A binder for this Katanobacteria nucleoid-associated protein of the YbaB/EbfC family has to cover leucines and methionines spread over two helices and a tail, while accommodating the polar and charged side chains among them. All structures and binding effects described here came from model predictions, and none was measured experimentally.

Target sequence: MFEQMKQLNDLRKQGQKLKSEMERISVEVSEGDVRIKIRGDQEIEEITVDGEKRDDLKKALNKAIKESQKEVSKKLSGMLMDMKVPGL

Starting binder, a 66-residue minibinder: SEKKEALEASIKEFAAMNPEYGFDLQEKAVKKLNGSGLSEEEKVKKLKKMFPISDEQAKKLLKVIQ

Backbone model:
Amino acid sequence: MFEQMKQLNDLRKQGQKLKSEMERISVEVSEGDVRIKIRGDQEIEEITVDGEKRDDLKKALNKAIKESQKEVSKKLSGMLMDMKVPGL
Amino acid sequence: SEKKEALEASIKEFAAMNPEYGFDLQEKAVKKLNGSGLSEEEKVKKLKKMFPISDEQAKKLLKVIQ
Repeated sequence: MFEQMKQLNDLRKQGQKLKSEMERISVEVSEGDVRIKIRGDQEIEEITVDGEKRDDLKKALNKAIKESQKEVSKKLSGMLMDMKVPGL
Repeated sequence: SEKKEALEASIKEFAAMNPEYGFDLQEKAVKKLNGSGLSEEEKVKKLKKMFPISDEQAKKLLKVIQ
């Protein structure tokens, strides 16, 4: 029992390590007058339009991205649980 | 079959891009597979279709998650 919880925790930490590595990656892209700096974990760090920072857009888009990821996770979880597996 | 393969591919892509949600999906998948009559080899094969993990990682998950 204690050994299984340790092994589960170790496996969970592998995912956290990957998340941390993604957080350290940053990419900057431009499309027209819009510049976006985004992390490897899809967190937007900065948006500028015509050279002016738009923290309102950053906040709104980050919220939308997180809510989208959450909803996709819920949908995939439900579809996974409904999937037929031989022997069930 | 094409629906199942599409779902597995979608899970794999999502889990690769979203590690926190990916582990939650792995746990659910493992619990479902451990409730089946599949062999360990078939369970590992199915997990690797849905998640970007090695044979060793899949076997560990199957052992530690009920």

Each mutant was made from the baseline, meaning the best design up to that point. Residues belong to the binder unless marked as the target's.

### Mutant 1: K32E

K32E scored level with the baseline and was not kept. In helix 2, K32 had hydrogen-bonded to the backbone of target M81 and M83 and rested against target V85 and L88. Glutamate, which cannot donate those bonds, only grazed this region, and L38 lost contact with target V85 and P86. The contacts did not explain why these losses were tolerated.

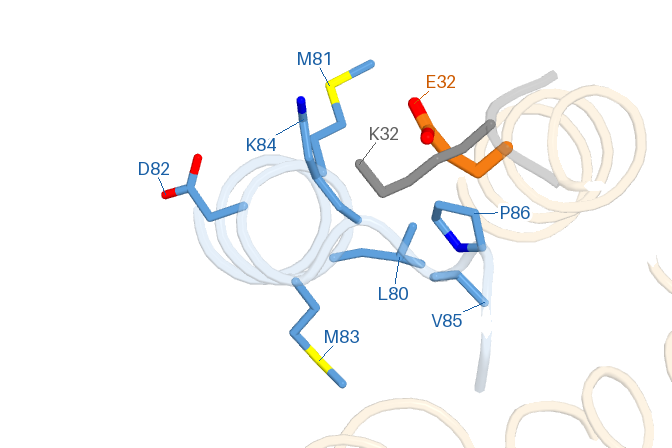
K32E beside target residues L80 to P86, with the old side chain in gray, the new one in orange and the target's residues in blue. Dashes in these pictures mark polar contacts in a single prediction; a bond that most other predictions lack is treated as absent in the text.

### Mutant 2: K63E

K63E left predicted binding essentially unchanged, so K63 stayed. Either side chain at this helix 4 position merely brushed target Q4, which probably gave the charge reversal little to act on.

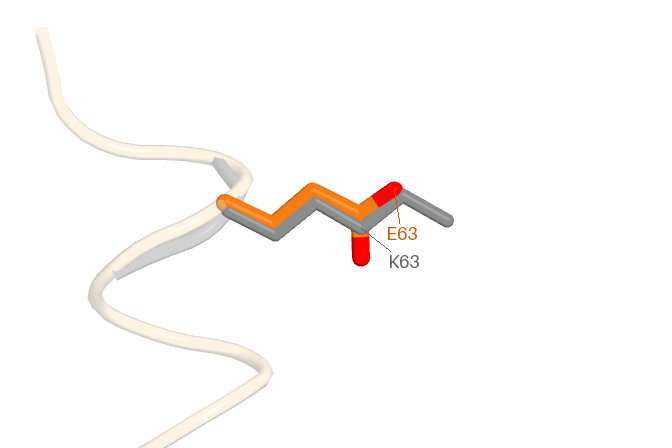
K63E, with no target residue near enough to draw.

### Mutant 3: F14Y and V64P

F14Y with V64P scored below the baseline. F14 in helix 1 had lain against target Q69, V72, S73 and L76, and V64 in helix 4 against target Q7 and L8. The mutant could not be placed reliably on the target. Proline may have disrupted its helix, or the tyrosine hydroxyl may have fitted poorly, but the effects could not be separated.

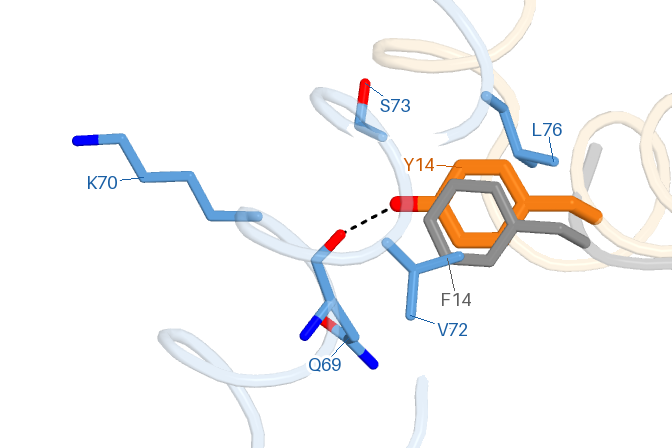
F14Y with target Q69, K70, V72, S73 and L76.

### Mutant 4: F23L and L25Q

Together, F23L and L25Q were predicted to impair binding. These helix 2 residues had reached different target helices, F23 meeting target L8, L11 and R12, and L25 meeting target L76 and S77. The new binding geometry was uncertain, though a smaller side chain and a polar amide would plausibly cover those leucines less well.

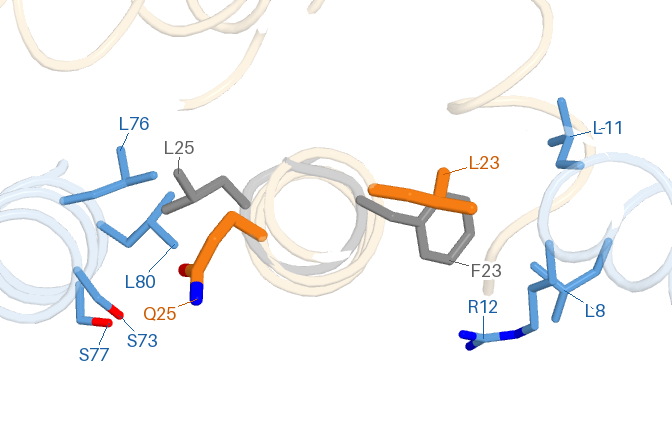
F23L and L25Q with target L8, L11, R12, L76 and S77.

### Mutant 5: L25A and K28P

L25A plus K28P scored far below the baseline. Both original residues had touched target S77, with L25 also covering target L76, and no dependable arrangement emerged for the mutant. Alanine removes most of leucine's hydrophobic surface and proline interrupts helical hydrogen bonding, so either could have contributed.

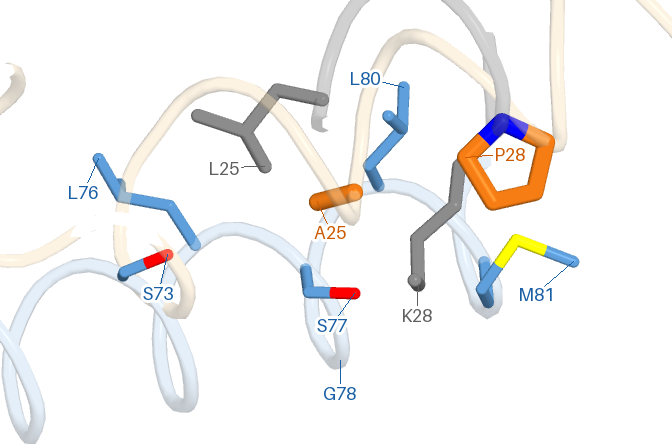
L25A and K28P, overlaid on the earlier design's pose, near target S73, L76, S77 and L80.

### Mutant 6: K3E

K3E was predicted to improve binding and became part of the baseline. Neither residue at this helix 1 position made lasting contact with the target, but elsewhere D24 gained a salt bridge to target R12. The benefit was presumably indirect, perhaps because a more negative binder suited the lysine-rich target.

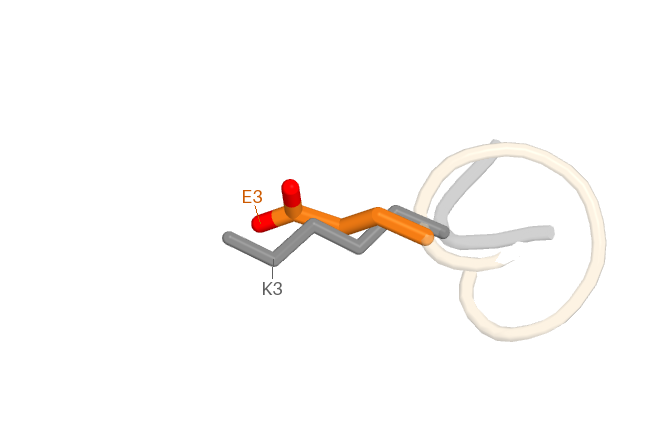
K3E, with no target residue within drawing range.

### Mutant 7: F14W

F14W scored far below the new baseline. Tryptophan retained contact with target Q69, V72 and L76 but lost target S73. As the only mutation, it suggested that this site was sensitive to ring shape and that the larger indole could not sit as phenylalanine had.

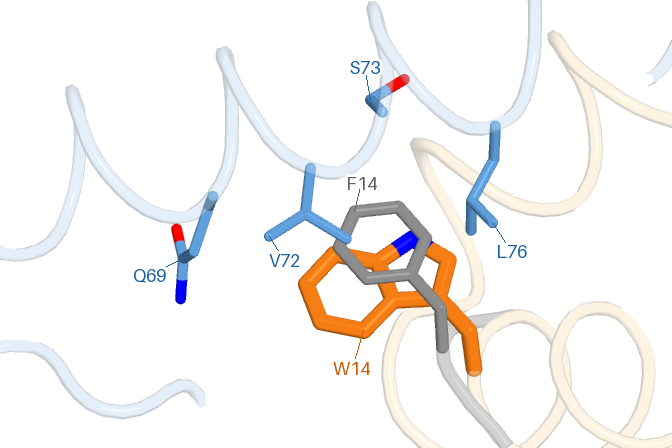
F14W against target Q69, V72, S73 and L76.

### Mutant 8: Y21L and I65L

Y21L with I65L scored above the baseline, and both were carried forward. In helix 2, L21 kept tyrosine's contacts with target Q69 and S73 while giving up target K70. In helix 4, L65 met target L8 just as isoleucine had. Leucine may have fitted either spot more comfortably, but the contacts did not reveal which mutation helped.

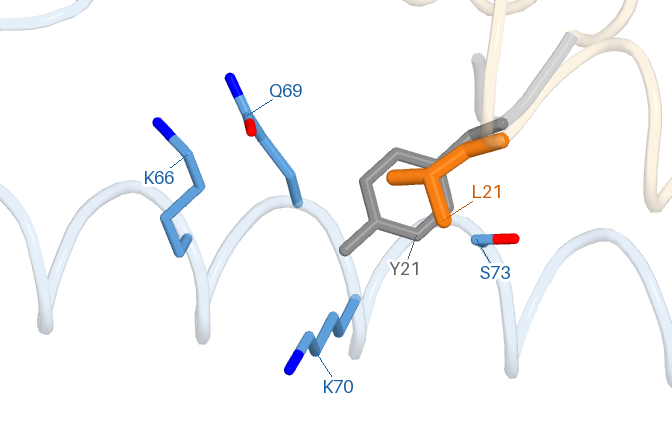
Y21L alongside target K66, Q69, K70 and S73.

### Mutant 9: M17A and L21F

Combining M17A and L21F was predicted to impair binding. At the end of helix 1, M17 had skimmed target M22 and Q42, and alanine skimmed only the former. F21 added target K66 and K70 to leucine's contacts, while E20 lost target Q16. Wider contact at position 21 thus did not ensure a better design, although M17A may have carried the cost.

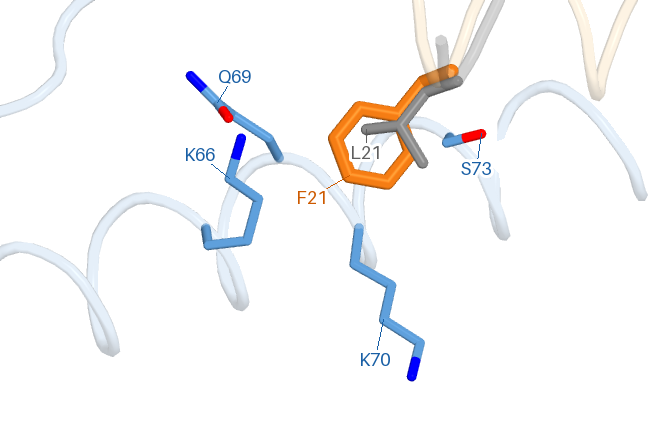
L21F alongside target K66, Q69, K70 and S73.

### Mutant 10: A16Q and L21V

The A16Q and L21V mutant scored far below the baseline. Position 16 in helix 1 stayed at the fringe of target L18. Valine lost target Q69 and scarcely reached target S73, while E20 lost target Q16 and V64 gained target Q4. Short, beta-branched valine probably lacked leucine's reach and helix preference, though A16Q could not be excluded as a cause.

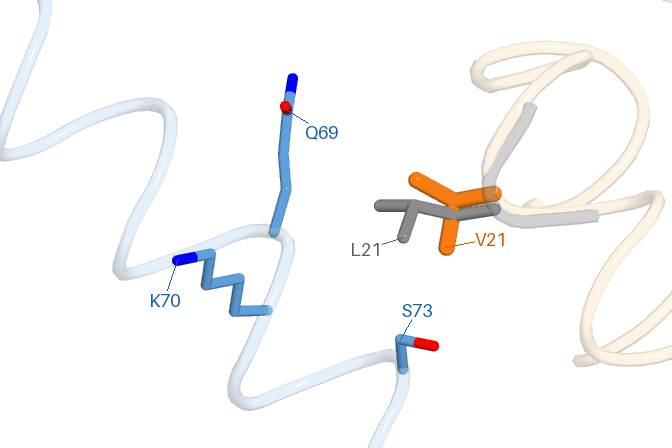
L21V near target Q69, K70 and S73.

### Mutant 11: L7F and F14Q

L7F and F14Q together were predicted to impair binding severely. In helix 1, F7 kept target M79 and exchanged target M83 for target L76 and L80, while Q14 lost target S73. I11 also lost target L80 and L21 lost target Q69, although K32 and L38 gained contacts with the target's tail. The new ring may have displaced I11 without making up for the ring removed at position 14.

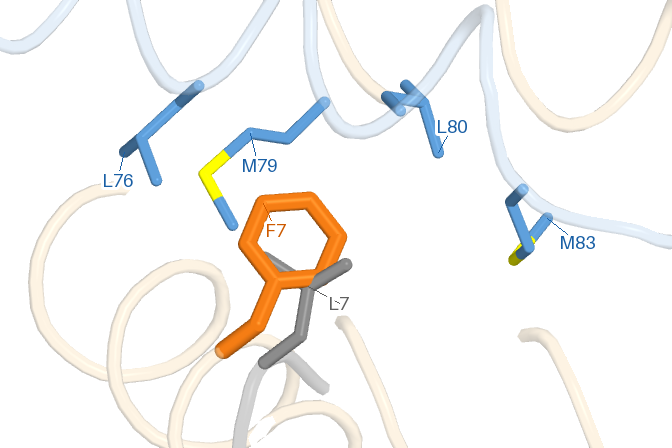
L7F among target L76, M79, L80 and M83.

### Mutant 12: E20K and E27D

E20K with E27D, both in helix 2, came in below the baseline. Lysine had only a glancing contact with target Q16, where glutamate had packed. D27 preserved the salt bridge to target R12, but D24 lost its own, and F23 left target L8 and L11 and picked up target G15. New contacts from Q57 and V64 apparently did not offset this rearrangement.

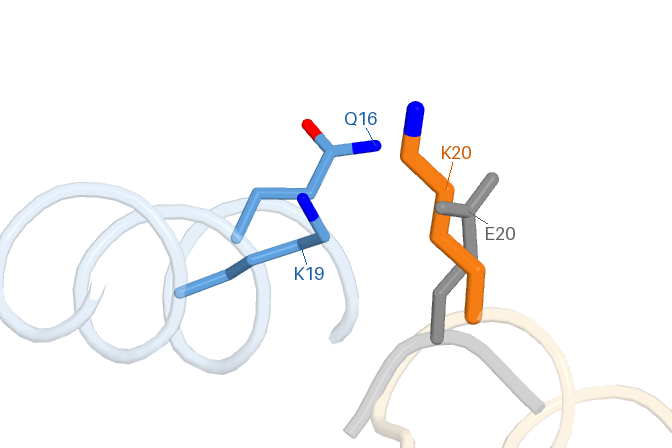
E20K near target Q16 and K19.

### Mutant 13: E20R and Q57I

E20R plus Q57I was predicted to impair binding. Arginine gave up the contact with target Q16 and found no stable partner. In helix 4, I57 reached target L11, whereas glutamine had only brushed target Q14. Repulsion from nearby target K19 could account for both positive replacements of E20, but neither was tested alone.

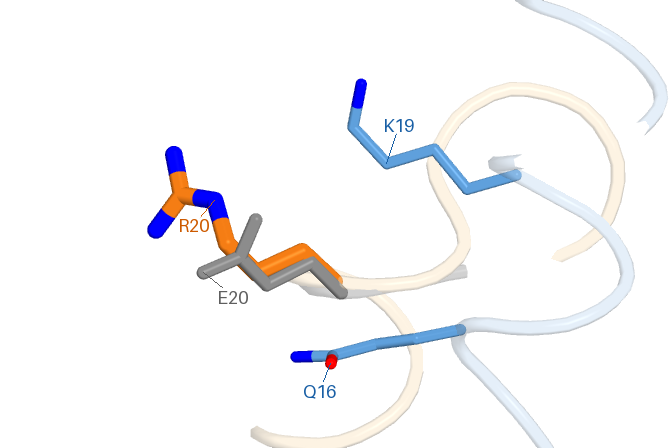
E20R near target Q16 and K19.

### Mutant 14: K4T and G37A

K4T with G37A scored above the baseline, and both were kept. In helix 1, T4 still touched target M83 but lacked lysine's hydrogen bonds to the backbone of target G87 and L88. In the loop after helix 2, A37 formed a new backbone-to-backbone hydrogen bond with target P86. Target L88 moved from L33 and M50 to S36, and L38 gained target V85. Alanine, being less flexible than glycine, may have steadied the loop, or K4T may have freed the target's tail to settle there.

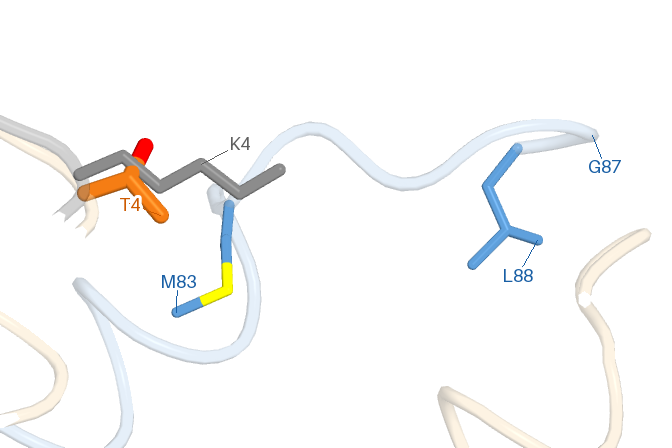
K4T with target M83, G87 and L88.

### Mutant 15: F23Y

F23Y alone was predicted to impair binding. Tyrosine stayed against target R12 but lost target L8 and L11, and P19 lost target Q16. A hydroxyl is costly to bury without a partner, which may have drawn the ring away from the leucines.

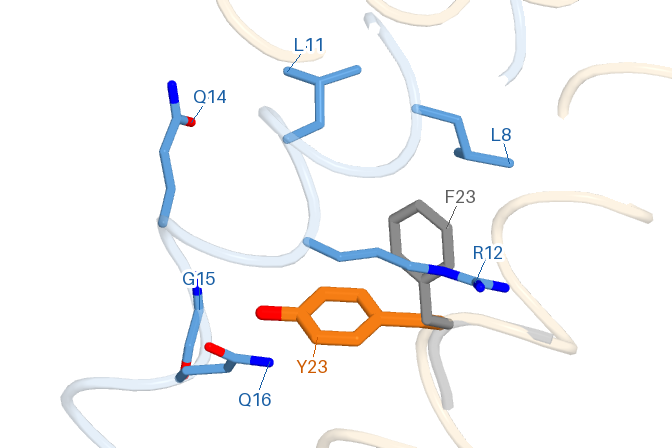
F23Y among target L8, L11, R12, G15 and Q16.

### Mutant 16: E2N

E2N scored about the same as the baseline and was not retained. Neither side chain at this helix 1 position engaged the target consistently. Elsewhere, E20 gained target K19 and P19 lost target Q16, with no evident net effect.

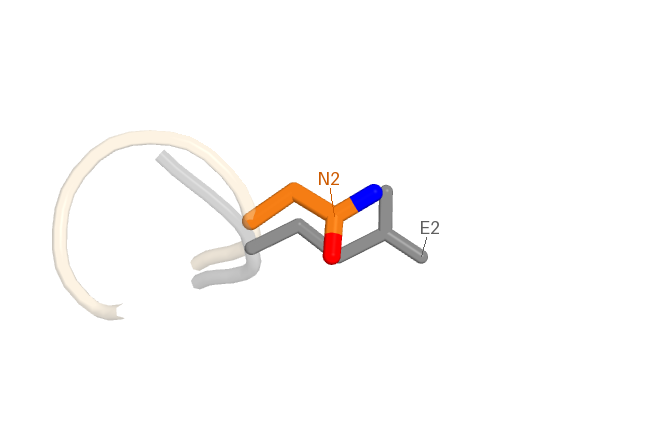
E2N, with no target residue close enough to be shown.

### The final design and what this target wants

The best design was mutant 14, carrying K3E, K4T, Y21L, G37A and I65L. It scored far above the starting binder, and its interface was predicted with confidence.

Final sequence: SEETEALEASIKEFAAMNPELGFDLQEKAVKKLNGSALSEEEKVKKLKKMFPISDEQAKKLLKVLQ

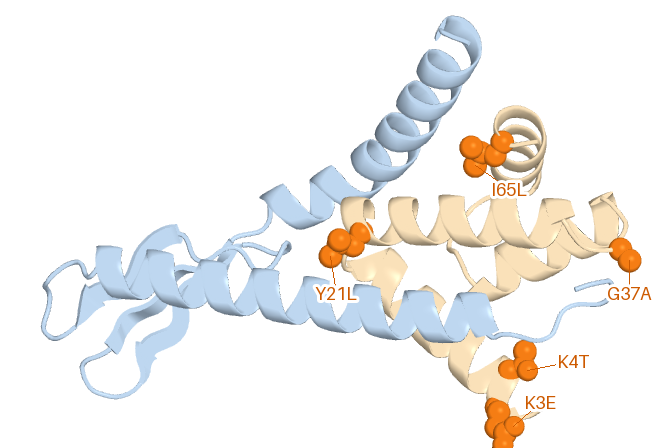
The whole final complex, with the target in pale blue, the binder in pale orange and side chains that differ from the start as orange spheres.

The predictions favored hydrophobic coverage of both target helices. L7, I11, F14, L25, A29 and M50 covered the face bearing target V72, L76, M79 and L80, while F23, L61, V64 and L65 covered target L8 and L11. The clearest preferences, each isolated by a single mutation, were phenylalanine over tryptophan at 14 and over tyrosine at 23. Leucine looked best at 21, though only in paired mutations.

Around that core, the favored design had acidic D24 and E27 paired with target R12, and a glutamate at position 3, outside the interface. It held the target's tail through hydrogen bonds from K32 and the A37 backbone, with packing from L33, S36 and L38, although K32 tolerated replacement by glutamate. With the caution that paired mutations require, the predictions argued against prolines within helices, positive charge at 20, valine at 21, glutamine at 14, and small or polar side chains at 25.